# Designing a minibinder for a DUF4178 domain-containing protein

The surface this binder covers combines strands, loops and short stretches of helix, with exposed hydrophobic side chains lying among polar and positively charged ones. It belongs to a DUF4178 domain-containing protein from unclassified Planctomycetota, and the sequence shown may be just one domain. All structures and binding outcomes here come from computer prediction, not measurement.

Target: MWWQWGLYGFGGLLFVLIVAGWRPVRSVLREIRTERARELFHLQRERLELKFYELARKSGKPRGLRWIDADWEDSVKYVRERRSGDMVALVGITVRFEAVPGEGMEDNPNVSNPRDATAVFNYHRGRWITEGRALFNMSPDTAIDRYHDDYEPVPAPEPNR

Starting binder, 63 residues: PIPPPKSREEFLEALDEIEDPEEVKELYALANGDDDDEERSIASLYLDMFGDVKEFKKFLASL

Predicted structure:
């Protein structure tokens, strides 16, 4: 009789300790996953930039314009998409266009001006992918500010590593 | 509030009625797929290239 109460008390204590210990473990695991995603993006960056450019050129967007050059910034801003929880990498680019003949931009003198944009990359199922999405007239910081309802900034990595 | 145009005719009718650059950009985004941030940014790029909402509307009507 009395030893049954001891067993319930011990089992209840173990449950509490496991539940209490789960939160810091999850936090550490999330932090490790975030750092792995950042490291993987850095390692795959050139491949991702080439893929982005290929998809952006093939998209036919913006209509009347052909992508002729893209200059990539070194820095990356990471956010988490609130809806999915997926990491997103935002990279600044400077894009140059030329007018496609017969599509209404031929006589526009402002086509040749370099344009700032933000390239979007998504981390999905352990892999970085891109759909060639560009947010024109925005730096990564501007995009984060404008879409703060959709993006949650990812904390900076620990500086002593 | 701008309803999504269902046809090119509806798009052109709505375009003629709109003078506000922000509404023209929204109309463009709705017409070209959905209310996507990418399409709005493309509209912003066009507006910068034309510098005038009237010229932007004229371009959109020519598409």
């Amino acid at each position: 009789m009395w030893w049954q109460w001891g067993l319930y008390g011990f089992g209840g204590l173990l449950f509490v300790l496991i539940v209490a210990g789960w939160r810091p473990v999850r936090s550490v695991l999330r932090e490790i996953r975030t750092e792995r995603a950042r490291e993987l993006f850095h390692l795959q960056r050139e491949r991702l930039e080439l893929k982005f450019y290929e998809l952006a050129r093939k998209s036919g967007k913006p209509r009347g314009l052909r992508w002729i050059d893209a200059d990539w910034e070194d820095s990356v801003k990471y956010v988490r998409e609130r809806r999915s929880g997926d990491m997103v990498a935002l990279v600044g680019i400077t894009v140059r266009f030329e007018a496609v003949p017969g599509e209404g931009m031929e006589d526009n003198p402002n086509v040749s001006n370099p344009r700032d944009a933000t390239a979007v990359f998504n981390y999905h199922r352990g892999r970085w992918i891109t759909e060639g999405r560009a947010l024109f007239n925005m730096s990564p910081d501007t995009a984060i500010d404008r879409y703060h309802d959709d993006y949650e900034p990812v904390p900076a990595p620990e500086p002593n590593r | 509030p701008i309803p999504p145009p269902k046809s090119r005719e509806e798009f052109l009718e709505a375009l003629d009625e709109i003078e506000d650059p922000e509404e023209v950009k929204e109309l463009y985004a709705l017409a070209n797929g959905d209310d996507d941030d990418e399409e709005r940014s493309i509209a912003s790029l066009y507006l910068d290239m034309f510098g005038d909402v009237k010229e932007f509307k004229k371009f959109l009507a020519s598409l």

The binder docks mainly through its third helix. Its D36, E38 and E39 form salt bridges with the target's R133 or K61, while I42, L45, Y46, M49 and F50 cover a patch that includes the target's P62, F97, M105 and F136. Every substitution is in the binder, and each variant is compared with the working design, the best so far, which is initially the starting binder.

## S44A/F50Y/L63K

Before S44A/F50Y/L63K goes on the order sheet, does it hurt binding?

Prediction: Yes, binding suffers badly.

S44 hydrogen-bonds to the target's N137, but alanine has no hydroxyl and only grazes it. The binder's D48 also releases that asparagine, pairing with the target's R115 instead. Y50 still rests on the target's M105, whereas K63 gives up leucine's packing on the target's R63, perhaps through charge repulsion. The blame cannot be divided among the three.

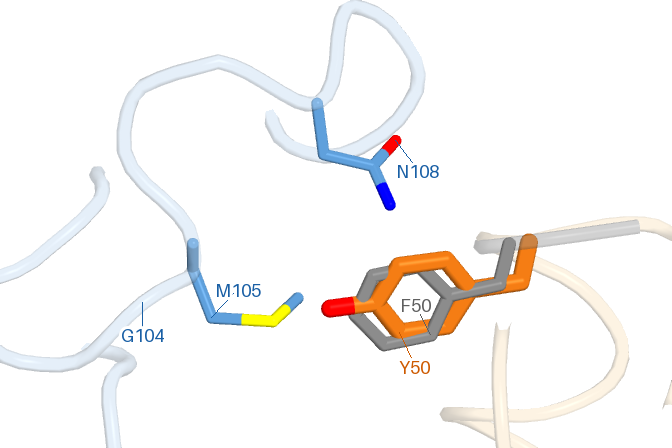
F50Y beside the target's G104, M105 and N108, with the old side chain gray, the new one orange and target residues blue. Each close-up shows one of several predicted models, with close polar atoms joined by dashes; the text follows the consensus of the predictions, so the two can differ.

## E38G/S41Q/D48P

How does binding shift, if at all, with E38G/S41Q/D48P?

Prediction: It shifts sharply downward.

The variant has no reliable docked structure, so explanations are inferences. Glycine removes E38's salt bridge to the target's K61, glutamine is long for a site where S41 bonds to target backbone, and proline removes D48's bond to the target's N137. Glycine and proline also tend to destabilize helices.

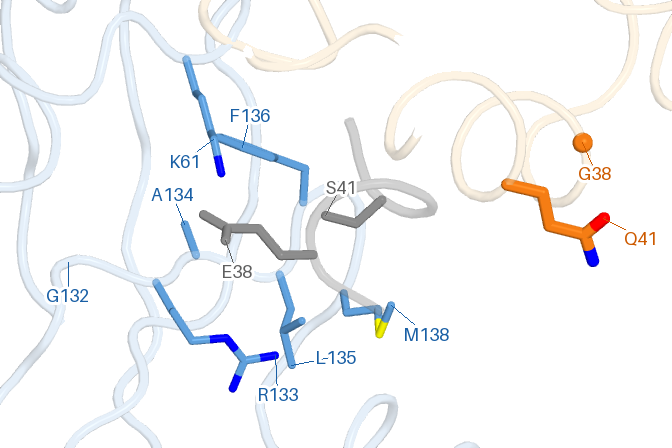
S41Q and E38G laid onto the earlier design's pose, near the target's K61, R133, A134 and F136.

## S41Y/Y46L

Pick the word for binding with S41Y/Y46L: stronger or weaker?

Prediction: Much weaker.

Y41 reaches the target's M138, R146 and Y147, but gives up serine's hydrogen bonds to the backbone of the target's A134 and F136. L46 still touches the target's P62 but cannot reproduce tyrosine's bond to the backbone of the target's R63. The new contacts apparently do not repay these losses.

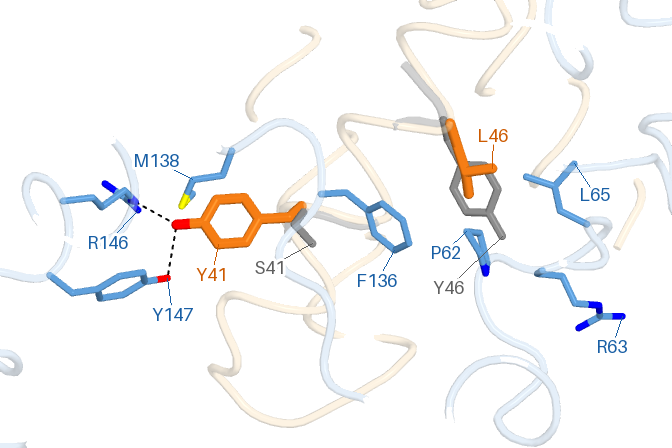
S41Y and Y46L with the target's P62, R63, F136, M138, R146 and Y147.

## E38Q/I42D/M49N

Does E38Q/I42D/M49N reduce affinity for the target?

Prediction: Yes, affinity seems to fall steeply.

Q38 trades its salt bridge for a hydrogen bond to the backbone of the target's A134. D42 loses isoleucine's packing on the target's K61 and F136. N49 bonds to the target's R115 but no longer reaches its L65 and V111. Putting polar groups into two hydrophobic sites is a likely cost.

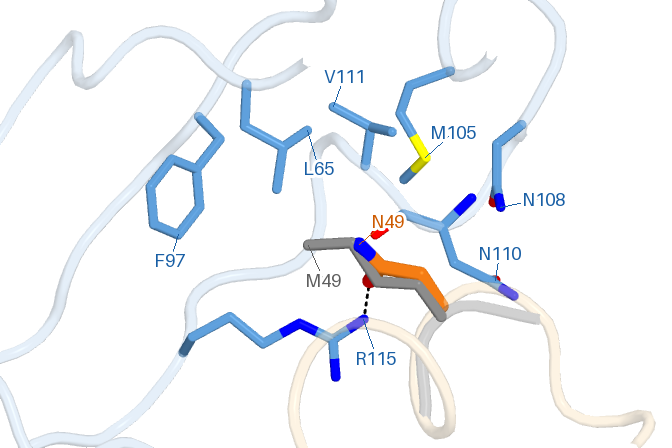
M49N among the target's L65, M105, N108, N110, V111 and R115.

## E38L/I42V/F59H

Will the target be bound less tightly after E38L/I42V/F59H?

Prediction: Yes, less tightly.

L38 packs on the target's R133 and L135 but cannot form a salt bridge. The shorter V42 loses the target's K61, and H59 meets the target's G104 and M105 with a more polar ring than before. The binder's M49 also slips off that methionine, so looser hydrophobic packing may contribute.

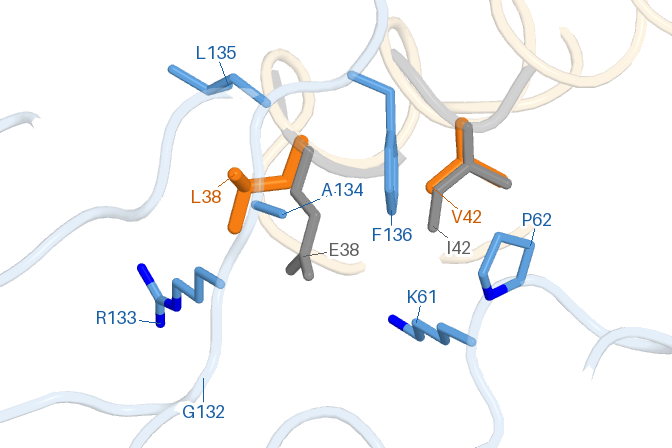
E38L and I42V near the target's K61, P62, R133, L135 and F136.

## E38K/S44N/D48Y

Would ordering E38K/S44N/D48Y mean giving up some binding?

Prediction: Yes, a great deal.

No convincing complex emerges. K38 would put a positive charge beside the target's K61 and R133, while the other substitutions replace both side chains that hydrogen-bond to the target's N137. Repulsion and disturbed polar pairing are plausible causes.

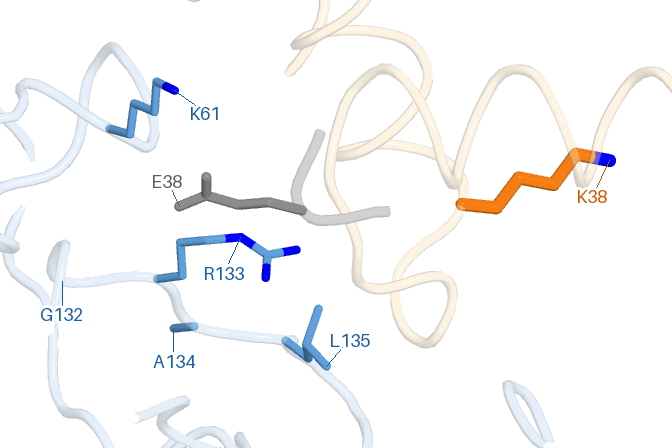
E38K laid onto the earlier design's pose, near the target's K61 and R133.

## E38G/S44A/M49F

Can you tell which way binding moves with E38G/S44A/M49F?

Prediction: It moves downward.

F49 keeps methionine's contacts in the pocket lined by the target's L65, M105, V111 and R115, so a ring seems to fit. However, G38 loses the salt bridge to the target's K61 and A44 loses its bonds to the target's N137, which may account for the decline.

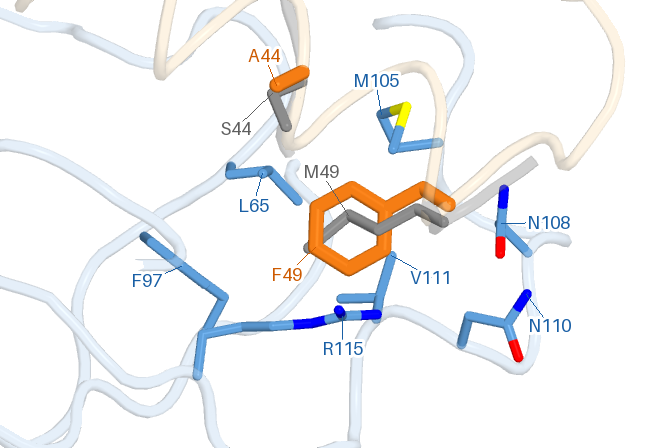
M49F and S44A, with the target's L65, F97, M105, V111 and R115.

## N32E/D37L/L45T

Stronger or weaker: which describes binding with N32E/D37L/L45T?

Prediction: Weaker.

Position 32 makes no lasting target contact with either residue. L37 stays on the target's Y147 and removes a negative charge near its D150, which looks harmless. The likelier problem is T45: small and polar, it only skims a site where leucine packs on the target's F97, R115 and F136.

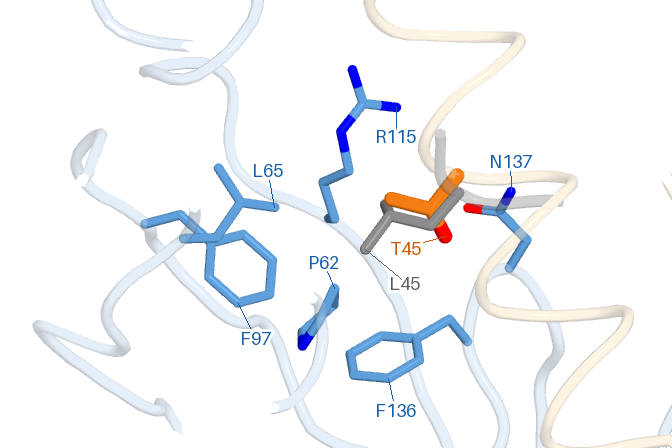
L45T near the target's F97, R115, F136 and N137.

## E38D/I42D/L45F

Is affinity lowered by E38D/I42D/L45F?

Prediction: Yes, it seems to drop greatly.

The binder cannot be placed with confidence. D38 keeps its charge but has less reach, D42 brings a charge to the target's hydrophobic P62 and F136, and F45 may crowd the space leucine fills. Both variants carrying I42D fare very poorly, although neither isolates it.

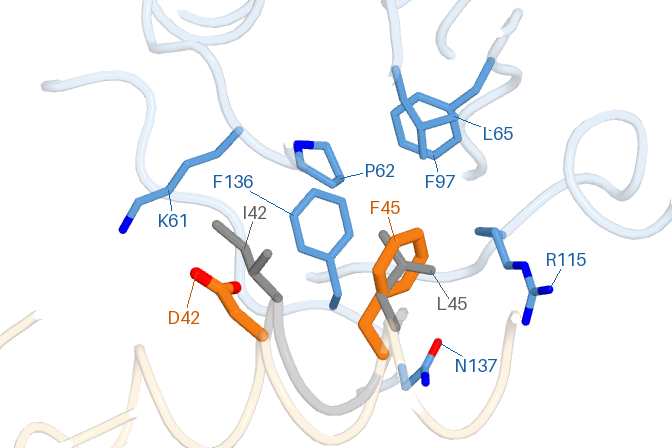
L45F and I42D near the target's K61, P62, F97 and F136.

## N32D/F50Q

Does the binder hold the target less tightly after N32D/F50Q?

Prediction: Yes, far less tightly.

The docking becomes uncertain. N32 has no steady target contact, so suspicion falls on replacing F50, whose ring covers the target's M105, with polar glutamine. An effect of N32D on the binder's own fold remains possible.

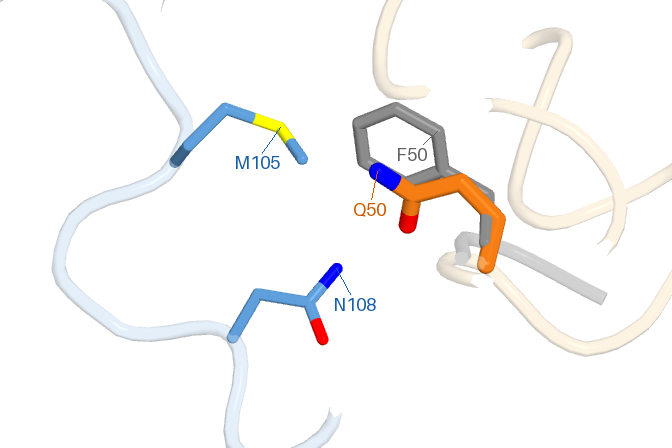
F50Q beside the target's M105 and N108.

## L45K/M49F

Before we order L45K/M49F, should we expect it to hurt binding?

Prediction: Yes, severely.

No dependable binding arrangement is found. Since F49 fits its pocket in E38G/S44A/M49F, lysine is the stronger suspect. It would place a positive charge where L45 lies against the target's F97 and F136, close to the target's positive R115.

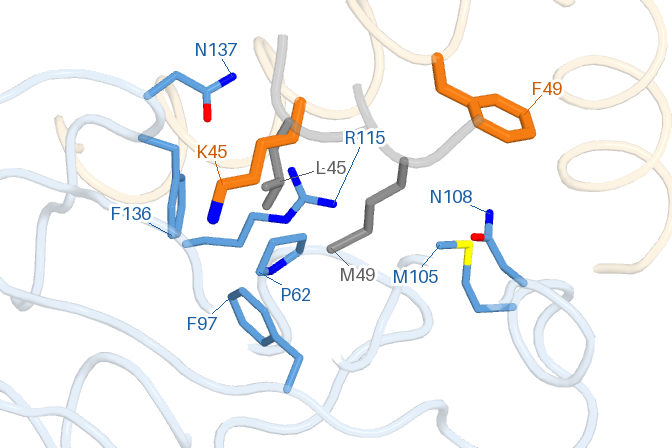
M49F and L45K laid onto the earlier design's pose, near the target's F97, M105, R115 and F136.

## I42L/S44A

What shift in binding, if any, comes with I42L/S44A?

Prediction: A large shift downward.

L42 touches the same target residues as isoleucine. A44 keeps a backbone hydrogen bond to the target's N137 but loses the side-chain one, and the binder's E38 and S41 release the target's K61 and A134, respectively. Every variant with S44A loses ground, yet these modest changes do not fully explain so large a drop.

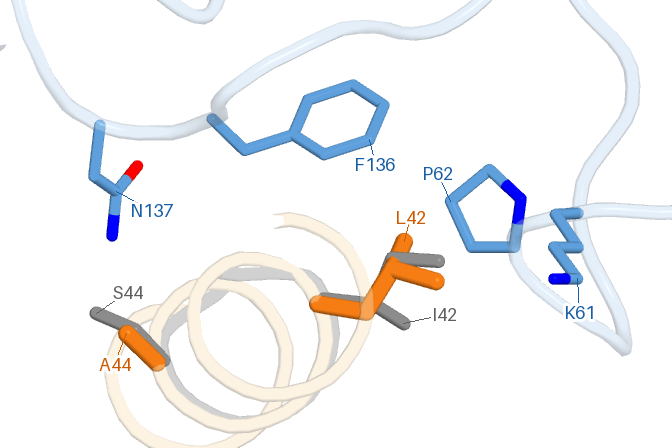
I42L and S44A with the target's K61, P62, F136 and N137.

## I18V/I42T/M49F

Choose a word for binding with I18V/I42T/M49F: stronger or weaker?

Prediction: Weaker.

Position 18 lies in a loop without steady target contact. F49 again fills its pocket and also reaches the target's F97. T42 keeps the target's P62 but loses its K61 and F136, suggesting that threonine is too small or polar here.

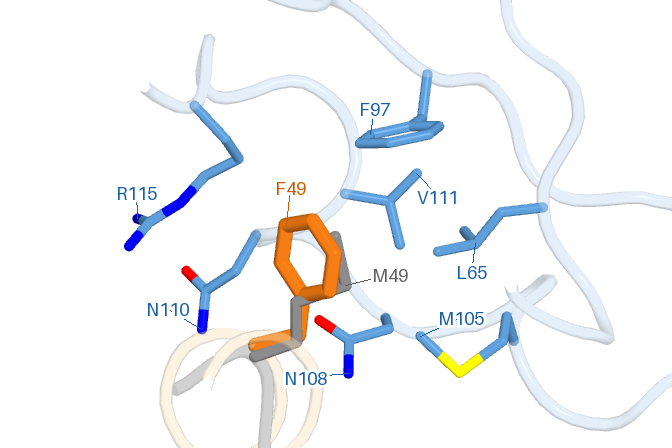
M49F among the target's L65, F97, M105, V111 and R115.

## Y46L/M49D/F59L

Does Y46L/M49D/F59L cost the binder affinity?

Prediction: Yes, the cost seems large.

There is no trustworthy model of the complex. D49 would push a short, charged side chain into methionine's largely hydrophobic pocket. The leucines remove Y46's hydrogen bond to target backbone and F59's ring from the target's G104 and M105. Any of these could contribute.

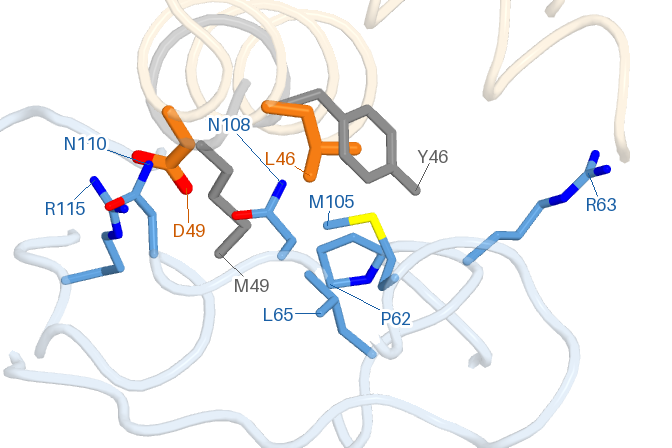
M49D and Y46L laid onto the earlier design's pose, near the target's P62, R63, L65 and M105.

## D36N/E38Q

Will the target be held less tightly after D36N/E38Q?

Prediction: No, more tightly.

Both acids become amides, giving up salt bridges to the target's R133 and K61. N36 makes no steady contact. Q38 still packs on the target's R133 and bonds to the backbone of its A134, which the binder's S41 releases. Exposed salt bridges often contribute little, and neutral groups may be cheaper to strip of water, but neither substitution can claim the gain alone. This variant becomes the working design.

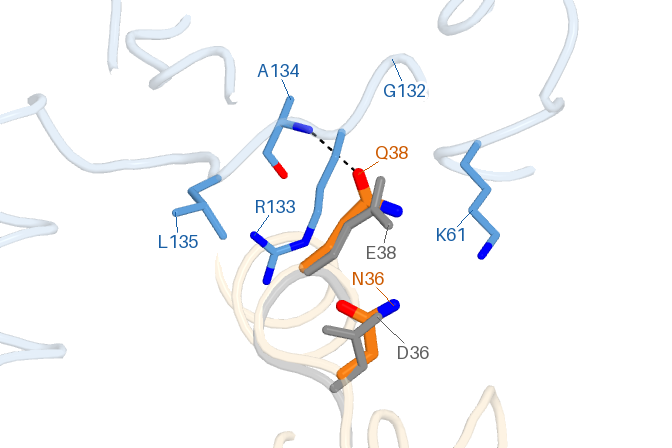
E38Q and D36N near the target's K61, R133 and A134.

## I42L/Y46F

If I42L/Y46F goes on the order sheet, added to the new working design, does binding suffer?

Prediction: Yes, it suffers.

L42 again keeps isoleucine's partners. F46 packs on the target's P62, R63 and M105 but lacks the hydroxyl that bonds to the backbone of that arginine. The lost bond may matter, as may leucine's different branching.

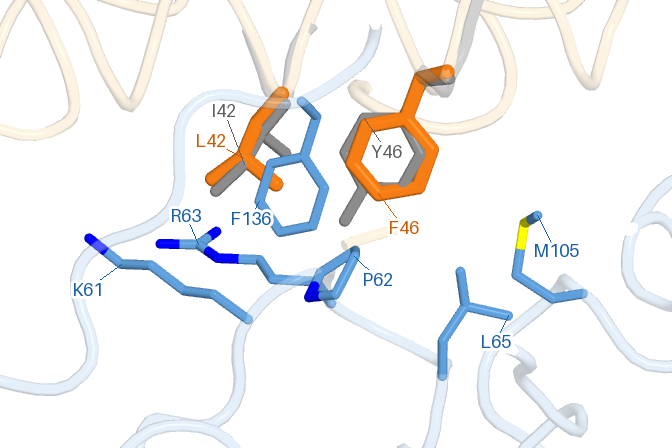
Y46F and I42L with the target's K61, P62, R63, M105 and F136.

## E39D/S41I/M49H

Could you say how binding responds to E39D/S41I/M49H?

Prediction: It falls sharply.

The binder finds no well-defined position. D39 shortens the acid that pairs with the target's K61, I41 removes the hydroxyl that bonds to the backbone of the target's F136, and H49 puts a polar ring in methionine's pocket. Their separate effects are unknown.

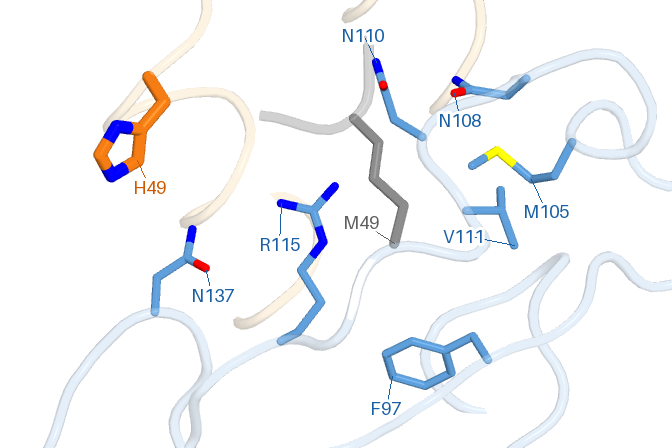
M49H laid onto the earlier design's pose, near the target's F97, M105, V111 and R115.

## Q38V/L45I/F50W

Is binding stronger or weaker with Q38V/L45I/F50W?

Prediction: Stronger.

V38 stays on the target's R133 despite losing glutamine's hydrogen bond. I45 keeps the target's F97 and F136 while exchanging its R115 for P62. The larger ring of W50 covers the target's M105 and extends to its N108. Better hydrophobic fit may explain the gain, though the credit cannot be split. All three substitutions are kept.

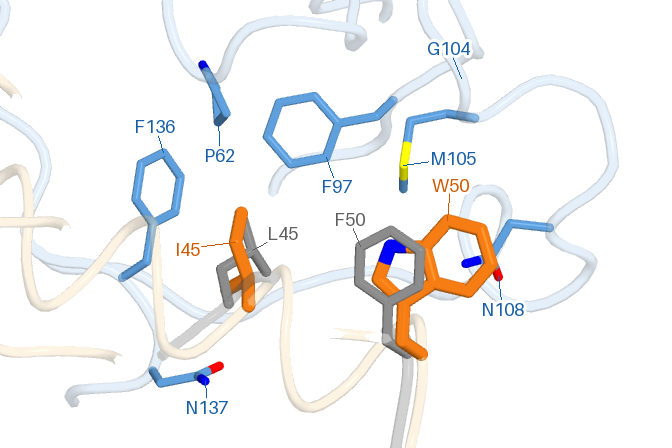
L45I and F50W with the target's P62, F97, M105, N108 and F136.

## The resulting design

The best design overall carries D36N/E38V/L45I/F50W relative to the start. It is predicted to bind better than the starting binder, with a confidently modelled interface.

Final binder: PIPPPKSREEFLEALDEIEDPEEVKELYALANGDDNDVERSIASIYLDMWGDVKEFKKFLASL

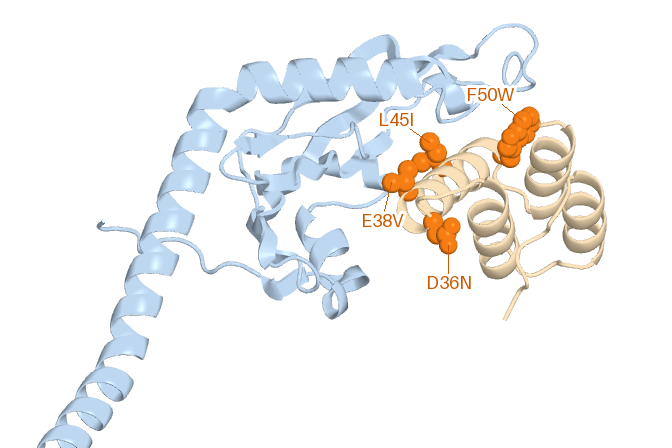
The whole final complex, with the target pale blue, the binder pale orange and side chains that differ from the start as orange spheres.

## What this target wants from a binder

The predictions favor a hydrophobic face along the binder's third helix: isoleucine at 42 against the target's P62 and F136, isoleucine or leucine at 45 against its F97 and F136, methionine at 49 near its L65 and V111, and tryptophan or phenylalanine at 50 over its M105. Phenylalanine fits at 49 but appears in no improved variant. The binder's F59 adds cover from the fourth helix.

Around that face, the favored designs keep S41 and Y46 bonded to target backbone, S44 and D48 bonded to the target's N137, and E39 paired with the target's K61. Binder positions 36 and 38 need not be acidic: asparagine at 36 works with glutamine or valine at 38.

The predictions argue against charged or polar replacements at 42, 45, 49 and 50, bulky residues at 41, and losing the hydroxyls at 44 and 46. Lysine at 38 and glycine or proline within the helix also look risky. Because every variant combines substitutions, these preferences remain inferences.